Designing a nanobody against a phage gp6-like head-tail connector protein

This site on the phage gp6-like head-tail connector protein poses a mixed chemical problem. Its helices and loops set hydrophobic side chains beside flexible, positively charged ones, so a nanobody must cover greasy surface without stranding a charge away from water or a partner. All structures and binding effects here are model predictions, and experiments might show otherwise.

Target sequence: MRLVTPATEEPVTVVAARRWARVDEGELDENVALCIQAAREKAEHTTGRRFITQTWAIAVKAGQRVVLHDLMPVQSVTLGGEAVDIEEGLPAEVVVPADGELRVTCGYGNAATVPAGIKMWIMQRLGYYLENRQALLHAMGSGQQLEPPRDFVDGLLDPYLIPRC

Starting nanobody: DVQLVESGGGLVQAGGSLRLSCAASGFTISDYLMYWGRQAPGKGREWVSGISYGDNKAAYASSVKGRFTISRDNAKNTLYLQMNNLKPEDTALYYCARFDLNAEDEDDVEYWGQGTQVTVSS

Predicted starting complex, target first:
């Protein structure tokens, strides 16, 4: 699938993250922004959701059933500019009426409308990343993911998890 | 204007209980992350307990978990901290705070009240 309209912001701001993690004046905003991005991407992967409104395209064939795992919550689905019926669920599904390019708009809206539990998880996770920047940079270069202690993040994302089976 | 006014502090014997209140004005507490911090004499501020907006999930510092309970009453725009089984090391000036996860200006990220004194005698 292909990104058509990207999110234009993060769920939390750099200034809020700097205060939360008690980052000193010498830390670059770009490094804080990287940690926010890493935490957000991890939360999106963990939940099967996109947080800030964005649009993706999927090449489809008539009669195809598309399961919207990594595109929840769904706002709208179009094919050739025409609305496509959405089968409600977790995840939502679409039976494609024709060949073409399915356009899926998803997310909670803007940063203000992202659920508090998700924003809190991101804030706690990025605090861990900022304390462990050397380990984070190493893991990103090796493909390893840096994981905080489980009790540090327990329960905050549970309401937003989507089963894959 | 954002204002936070704490009350309910006082002198209490070890093992006793107090309930702190934080009356908020100039904003709606259900729209923000709210928390309690404390500062003992000669020490920095310590985070005590927070409550998220939306799902009302609460978190506690390990030193107070099981003894303190944070809550809020949205109709009264008031945050509470129920403190049970108080110990002398709980002696501090207690502050409530509003935290804006989406602030664009450093001056708007965090507001603190004036605080209410809690003193626990043995």
């Amino acid at each position: 699938m292909r990104l058509v309209t990207p999110a234009t912001e993060e769920p939390v701001t750099v200034v809020a993250a700097r205060r939360w993690a008690r980052v000193d004046e010498g830390e670059l905003d770009e490094n804080v922004a990287l940690c926010i991005q890493a935490a957000r991407e991890k939360a999106e992967h963990t939940t099967g959701r996109r947080f800030i409104t964005q649009t993706w395209a999927i090449a489809v064939k008539a009669g195809q059933r598309v399961v919207l795992h990594d595109l929840m919550p769904v706002q709208s689905v179009t094919l050739g500019g025409e609305a496509v019926d959405i089968e409600e669920g977790l995840p939502a599904e679409v039976v494609v009426p024709a060949d073409g390019e399915l356009r899926v708009t998803c997310g909670y809206g803007n940063a203000a409308t992202v659920p508090a539990g998700i924003k809190m998880w991101i804030m706690q996770r990025l605090g861990y990343y900022l304390e462990n920047r050397q380990a984070l940079l190493h893991a990103m270069g090796s493909g390893q993911q840096l994981e905080p202690p489980r009790d540090f993040v327990d329960g905050l994302l549970d309401p937003y998890l989507i089963p894959r089976c | 204007d954002v204002q936070l006014v704490e009350s309910g502090g006082g002198l209490v014997q070890a093992g006793g209980s107090l309930r702190l209140s934080c009356a908020a004005s100039g904003f709606t507490i259900s729209d923000y992350l709210m928390y309690w911090g404390r500062q003992a004499p000669g020490k920095g501020r310590e985070w005590v307990s927070g409550i998220s907006y939306g799902d009302n999930k609460a978190a506690y510092a390990s030193s107070v978990k099981g003894r303190f309970t944070i809550s809020r009453d949205n109709a009264k725009n008031t945050l509470y901290l129920q403190m049970n089984n108080l110990k002398p090391e709980d002696t501090a000036l207690y502050y409530c705070a509003r935290f804006d996860l989406n602030a664009e200006d450093e001056d708007d990220v965090e507001y603190w009240g004036q605080g209410t004194q809690v003193t626990v005698s043995s």

Each design makes replacements in the baseline, the best binder so far.

Design 1. Tyr53Asn, Glu106Asn and Glu110Arg together are predicted to make the nanobody bind more loosely. In the baseline, CDR2's Tyr53 lies against target Ala116 and hydrogen-bonds to target Lys119, while CDR3's Glu106 backbone and Glu110 carboxylate engage target Arg19. The variant cannot be placed reliably. Reversing a salt-bridged charge is a plausible cost, though the three effects cannot be separated.

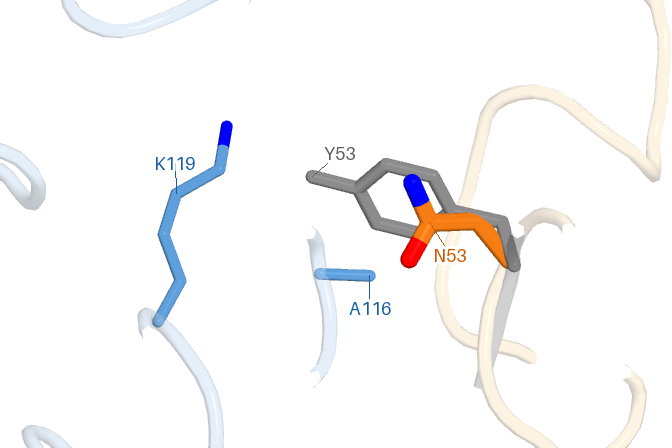
Tyr53Asn overlaid on the earlier pose near target Ala116 and Lys119, with the old side chain gray, the new orange and target residues blue. Dashes in these pictures mark polar contacts in a single prediction; the text counts only contacts that most of the models share.

Design 2. Modeling suggests that Asp100Phe in CDR3 loosens binding relative to the baseline. The aspartate only grazes target Ala16, and the variant has no dependable pose. Lost contacts explain little, but perhaps the loop accommodates a large ring poorly.

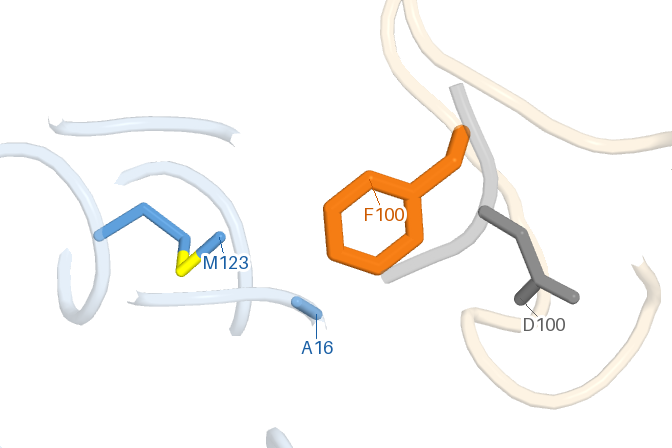
Asp100Phe with target Ala16 and Met123.

Design 3. If Ala103Tyr goes ahead, the baseline is expected to remain the better binder. This CDR3 alanine hydrogen-bonds through its backbone to target Thr13. With tyrosine the docking becomes uncertain, possibly because such a close approach leaves little room for bulk.

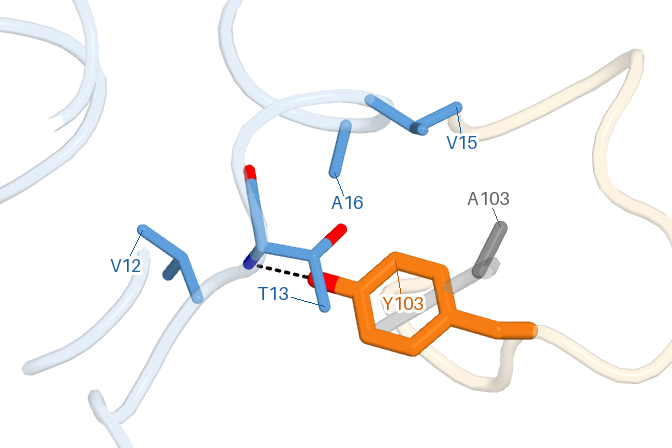
Ala103Tyr with target Val12, Thr13, Val15 and Ala16.

Design 4. The binder takes Phe99Asp, and predicted binding is impaired. The CDR3 ring nestles among target Ala16, Arg19, Trp20 and Met123, whereas the aspartate variant finds no convincing fit. A small carboxylate presumably covers this largely nonpolar patch poorly and is costly to strip of water.

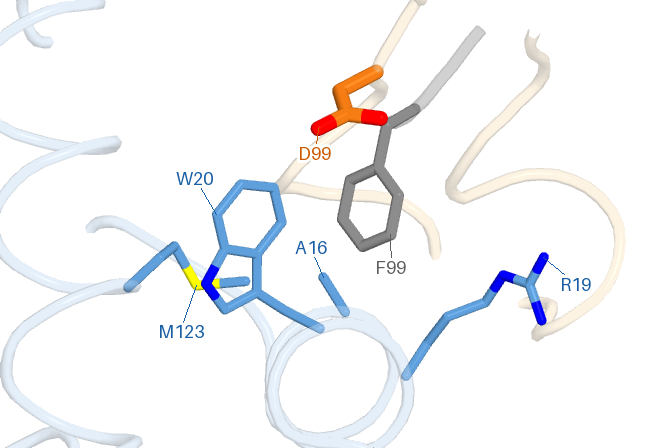
Phe99Asp with target Ala16, Arg19, Trp20 and Met123.

Design 5. Leu101Pro, Asn102Gln and Val109Ala, all in CDR3, compute as stronger than the baseline and are carried forward. Proline keeps the backbone hydrogen bond with target Thr13 and the packing against target Lys119, while exchanging target Met123 for Val12. Gln102 stays against target Ala111 without asparagine's hydrogen bonds to target Pro11 and Lys119, and Ala109 retains target Arg19 but leaves Val15. Elsewhere, binder Glu110 gains a salt bridge to target Arg22, binder Glu106 trades its hydrogen bond with target Arg19 for packing, and binder Leu33 leaves target Trp20. Proline may stiffen the loop usefully, but no single replacement can take the credit.

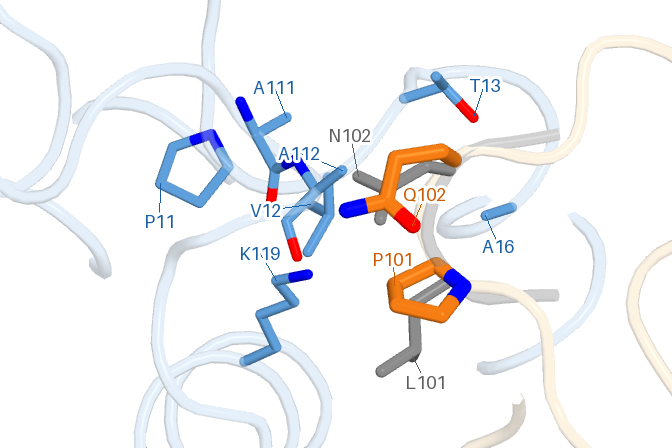
Leu101Pro and Asn102Gln with target Pro11, Val12, Thr13, Ala111 and Lys119.

Design 6. After Tyr53Asn, Phe99Leu and Ala103Val, the binder is predicted to hold more loosely. It gives up one ring against target Ala116 and another against target Ala16, Trp20 and Met123, and adds branching beside the hydrogen bond to target Thr13. No trustworthy pose emerges, and any of these could be responsible.

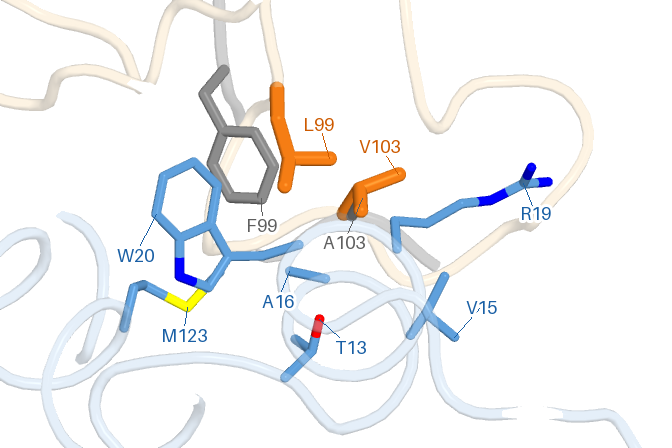
Phe99Leu and Ala103Val with target Thr13, Ala16, Trp20 and Met123.

Design 7. With Asp31Ser, the nanobody is predicted to bind much like the baseline, which stays unchanged. Neither residue at this CDR1 position makes lasting contact with the target, so the charge probably matters little.

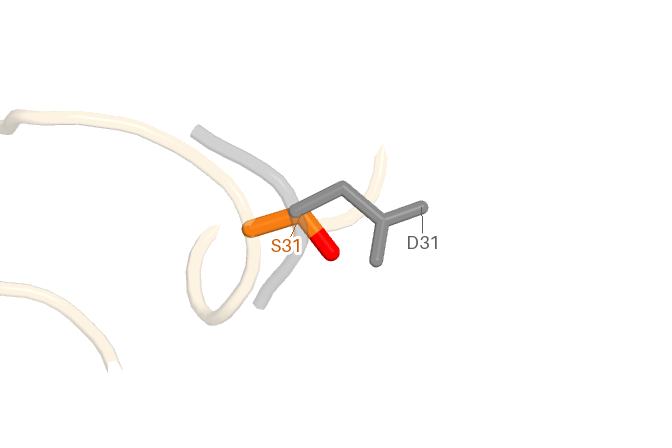
Asp31Ser, with no target residue close enough to draw.

Design 8. Modeling suggests that Gln102Tyr, Asp105Ser and Glu106Tyr greatly loosen binding. The original CDR3 residues respectively rest on target Ala111, brush target Val15 and lie along target Arg19, while the new contacts are unresolved. Adding two rings and removing two acids near a basic surface could spoil both shape and charge matching.

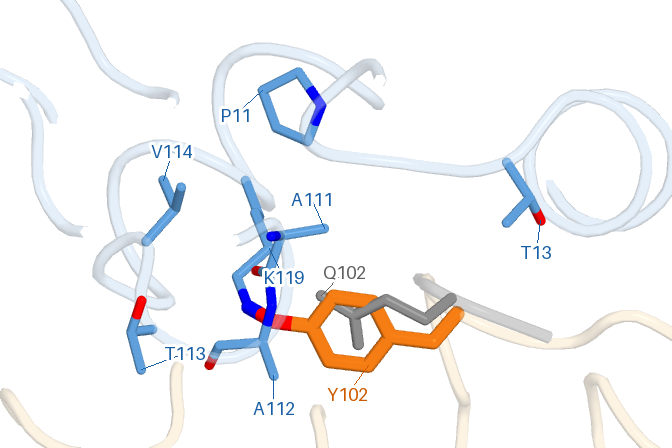
Gln102Tyr with target Pro11, Ala111, Ala112 and Lys119.

Design 9. If Asp100Ile is made, the baseline is predicted to be outperformed, so isoleucine is kept. Like aspartate, it merely skims target Ala16. Binder Ala109 and Glu110 gain packing on target Ala16 and Arg19 respectively, while binder Trp47 and Pro101 lose target Met120 and Val12. The benefit seems indirect: a branched side chain may shape the loop in a way that phenylalanine, tried on the starting binder, does not.

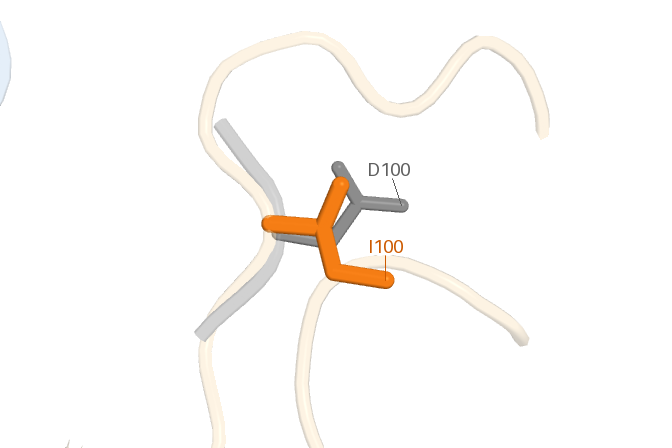
Asp100Ile, with no target residue within drawing range.

Design 10. The binder is changed by Pro101Tyr, and severe impairment of predicted binding follows. Proline sits against target Lys119 and Met123, its backbone bonded to that of target Thr13. The variant has no reliable placement, and I suspect tyrosine is too large for this spot.

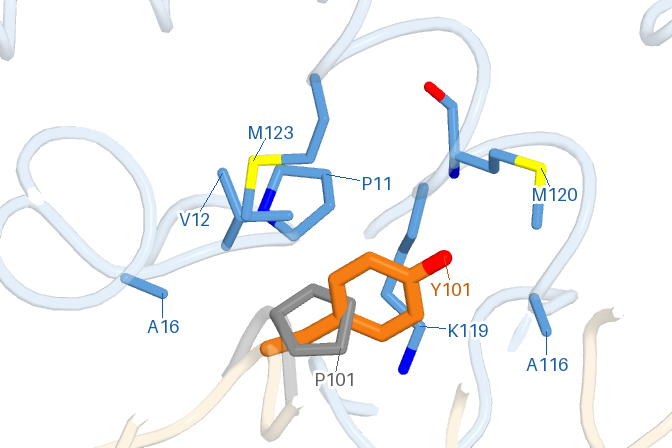
Pro101Tyr with target Val12, Ala16, Lys119 and Met123.

Design 11. Tyr53Trp, Gln102Lys and Ala103His compute as far weaker than the baseline. There, binder Tyr53 meets target Ala116, binder Ala103 bonds to target Thr13, and binder Gln102 now spans target Ala111 and Ala112 while hydrogen-bonding to target Lys119. The variant's orientation is uncertain, so repulsion between lysines and crowding by the larger rings remain only candidate explanations.

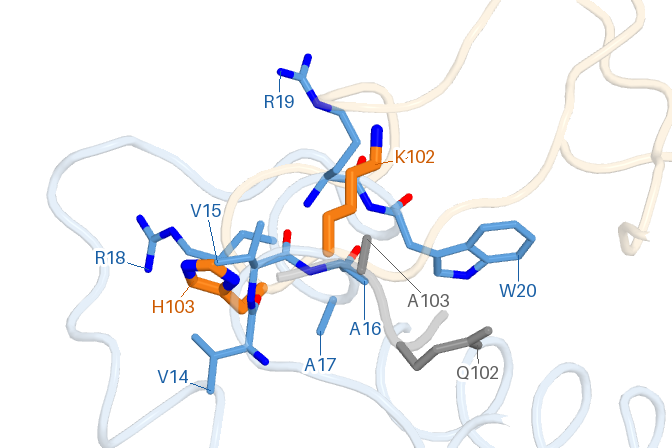
Gln102Lys and Ala103His overlaid on the earlier pose, with target Val14 through Trp20.

Design 12. After Ala59Leu, Phe99Leu and Glu110Tyr, much looser binding is expected. In the baseline, CDR2's Ala59 touches target Leu156, Phe99 covers the patch around target Trp20, and Glu110 lies against target Arg19 while pairing with target Arg22. The new contacts cannot be assigned, though tyrosine cannot form that salt bridge. Phe99Leu again accompanies a loss without being tested alone.

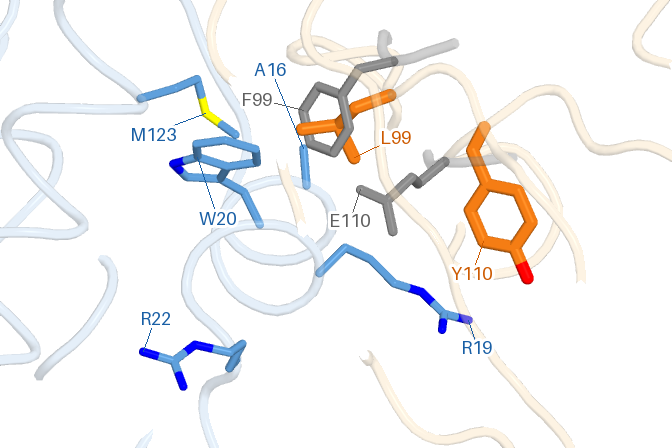
Phe99Leu and Glu110Tyr with target Arg19, Trp20, Arg22 and Met123.

Design 13. As for Asn56Asp, predicted binding is about equal to the baseline's, and asparagine stays. This CDR2 position has no persistent target contact either way. Framework Trp47 loses its packing on target Val153 at no evident cost.

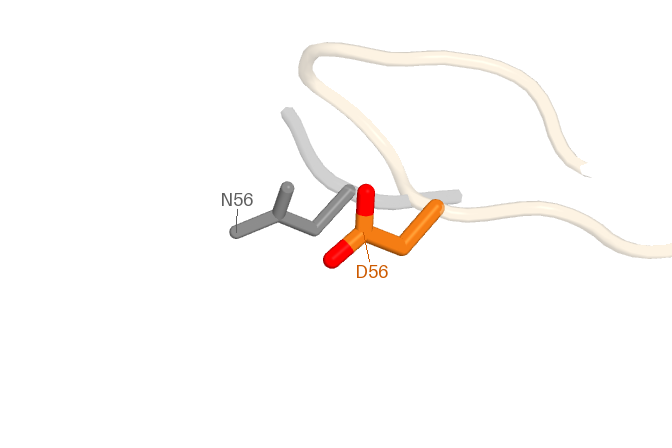
Asn56Asp, with no target residue near enough to show.

Design 14. The modeled complex suggests that Tyr53Arg loosens binding sharply. Tyrosine rests on target Ala116, which arginine scarcely reaches. Losing the flat ring probably hurts, and a positive charge near target Lys119 may add to the penalty.

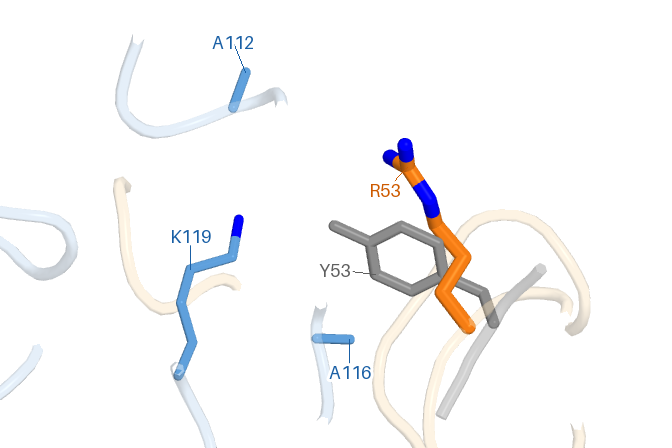
Tyr53Arg with target Ala112, Ala116 and Lys119.

Design 15. If Ser52Asn is introduced, the baseline is expected to be the better binder. Both residues contact target Ala116, but binder Asp55 loses its hydrogen bond to target Tyr160, and binder Glu110 its salt bridge to target Arg22. The larger amide may nudge CDR2 and shift the binder's seating.

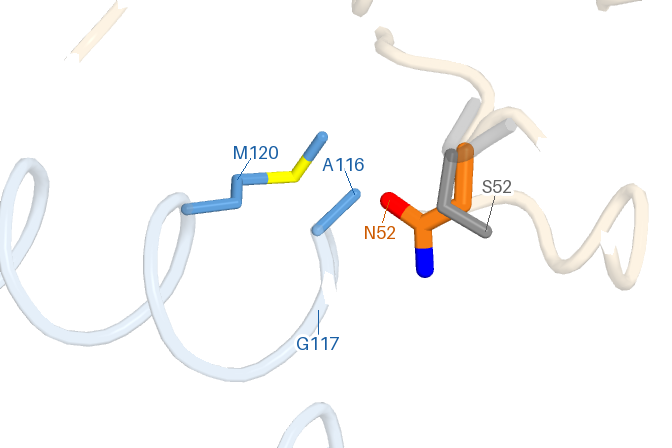
Ser52Asn with target Ala116, Gly117 and Met120.

Design 16. The binder takes Lys57Leu, and predicted binding is greatly enhanced, making this the baseline. Lysine contacts target Pro159, whereas leucine covers both that residue and target Leu156. Binder Asp55 also gains a hydrogen bond to the backbone of target Gly117. A branched hydrocarbon plausibly suits this nonpolar patch better than a flexible, charged chain, letting CDR2 settle.

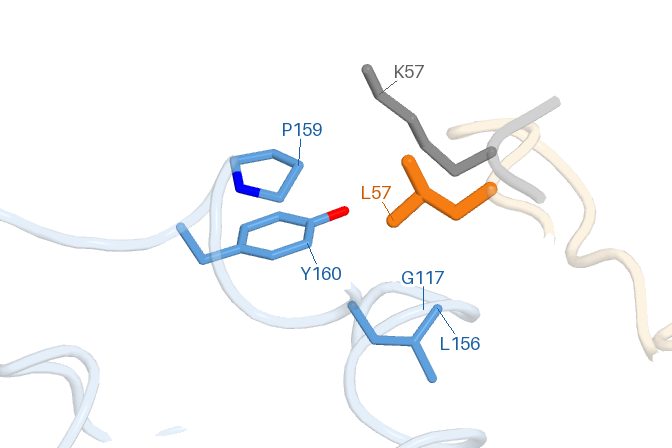
Lys57Leu with target Gly117, Leu156, Pro159 and Tyr160.

Design 17. Pro101Gly, set against the baseline, computes as far weaker. Proline here contacts target Val12, Lys119 and Met123 and keeps its backbone bond with target Thr13. The glycine variant yields no credible complex, probably because it removes the packing surface and makes the loop more flexible.

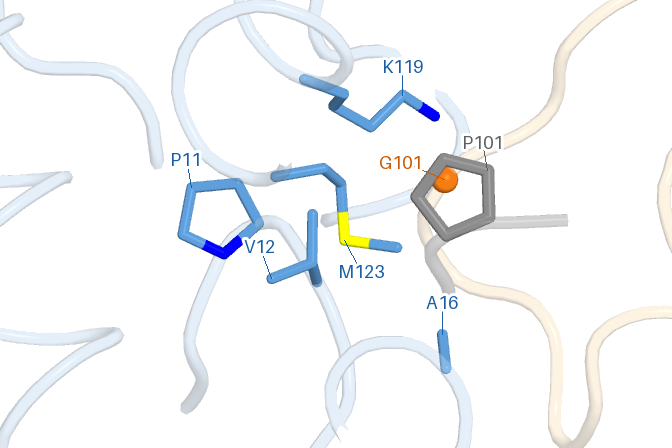
Pro101Gly with target Val12, Lys119 and Met123.

The best overall is design 16, which carries Lys57Leu, Asp100Ile, Leu101Pro, Asn102Gln and Val109Ala. Its interface is modeled with confidence, and it is predicted to bind far better than the start.

Final sequence: DVQLVESGGGLVQAGGSLRLSCAASGFTISDYLMYWGRQAPGKGREWVSGISYGDNLAAYASSVKGRFTISRDNAKNTLYLQMNNLKPEDTALYYCARFIPQAEDEDDAEYWGQGTQVTVSS

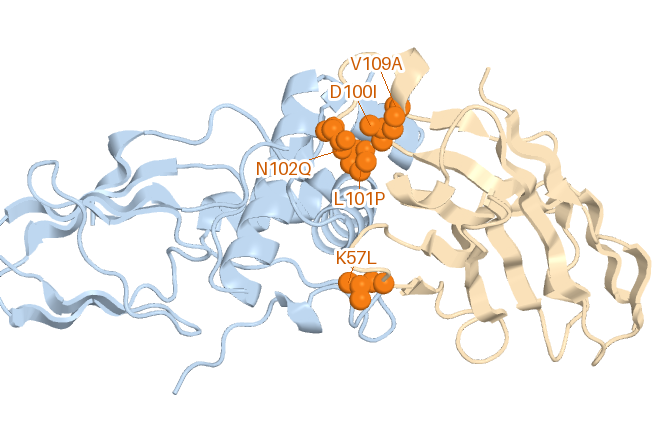
The final complex, with the target pale blue, the binder pale orange and side chains that differ from the start as orange spheres.

The predictions favor closely fitted nonpolar contacts edged by polar ones. In CDR3, that means phenylalanine at 99 against target Trp20 and Met123, and a medium-sized nonpolar residue at 101, with proline preferred to both tyrosine and glycine. Isoleucine at 100 seems to help indirectly, and a small alanine at 103 suits the backbone approach to target Thr13. Binder Gln102 bonds to target Lys119, and binder Glu106 and Glu110 pair with target Arg19 and Arg22, although none of these three is tested alone.

In CDR2, the predictions favor small serine at 52 and tyrosine at 53 against target Ala116, and leucine at 57 over target Leu156 and Pro159. The hydrogen bonds of binder Asp55 and the packing of binder Tyr35 and Trp47 on target Trp20 appear supportive but are untested, while binder positions 31 and 56 tolerate the replacements tried. The models argue against a charge at binder position 99, arginine at 53, a bulkier amide at 52, and aromatic bulk at 100, 101 or 103.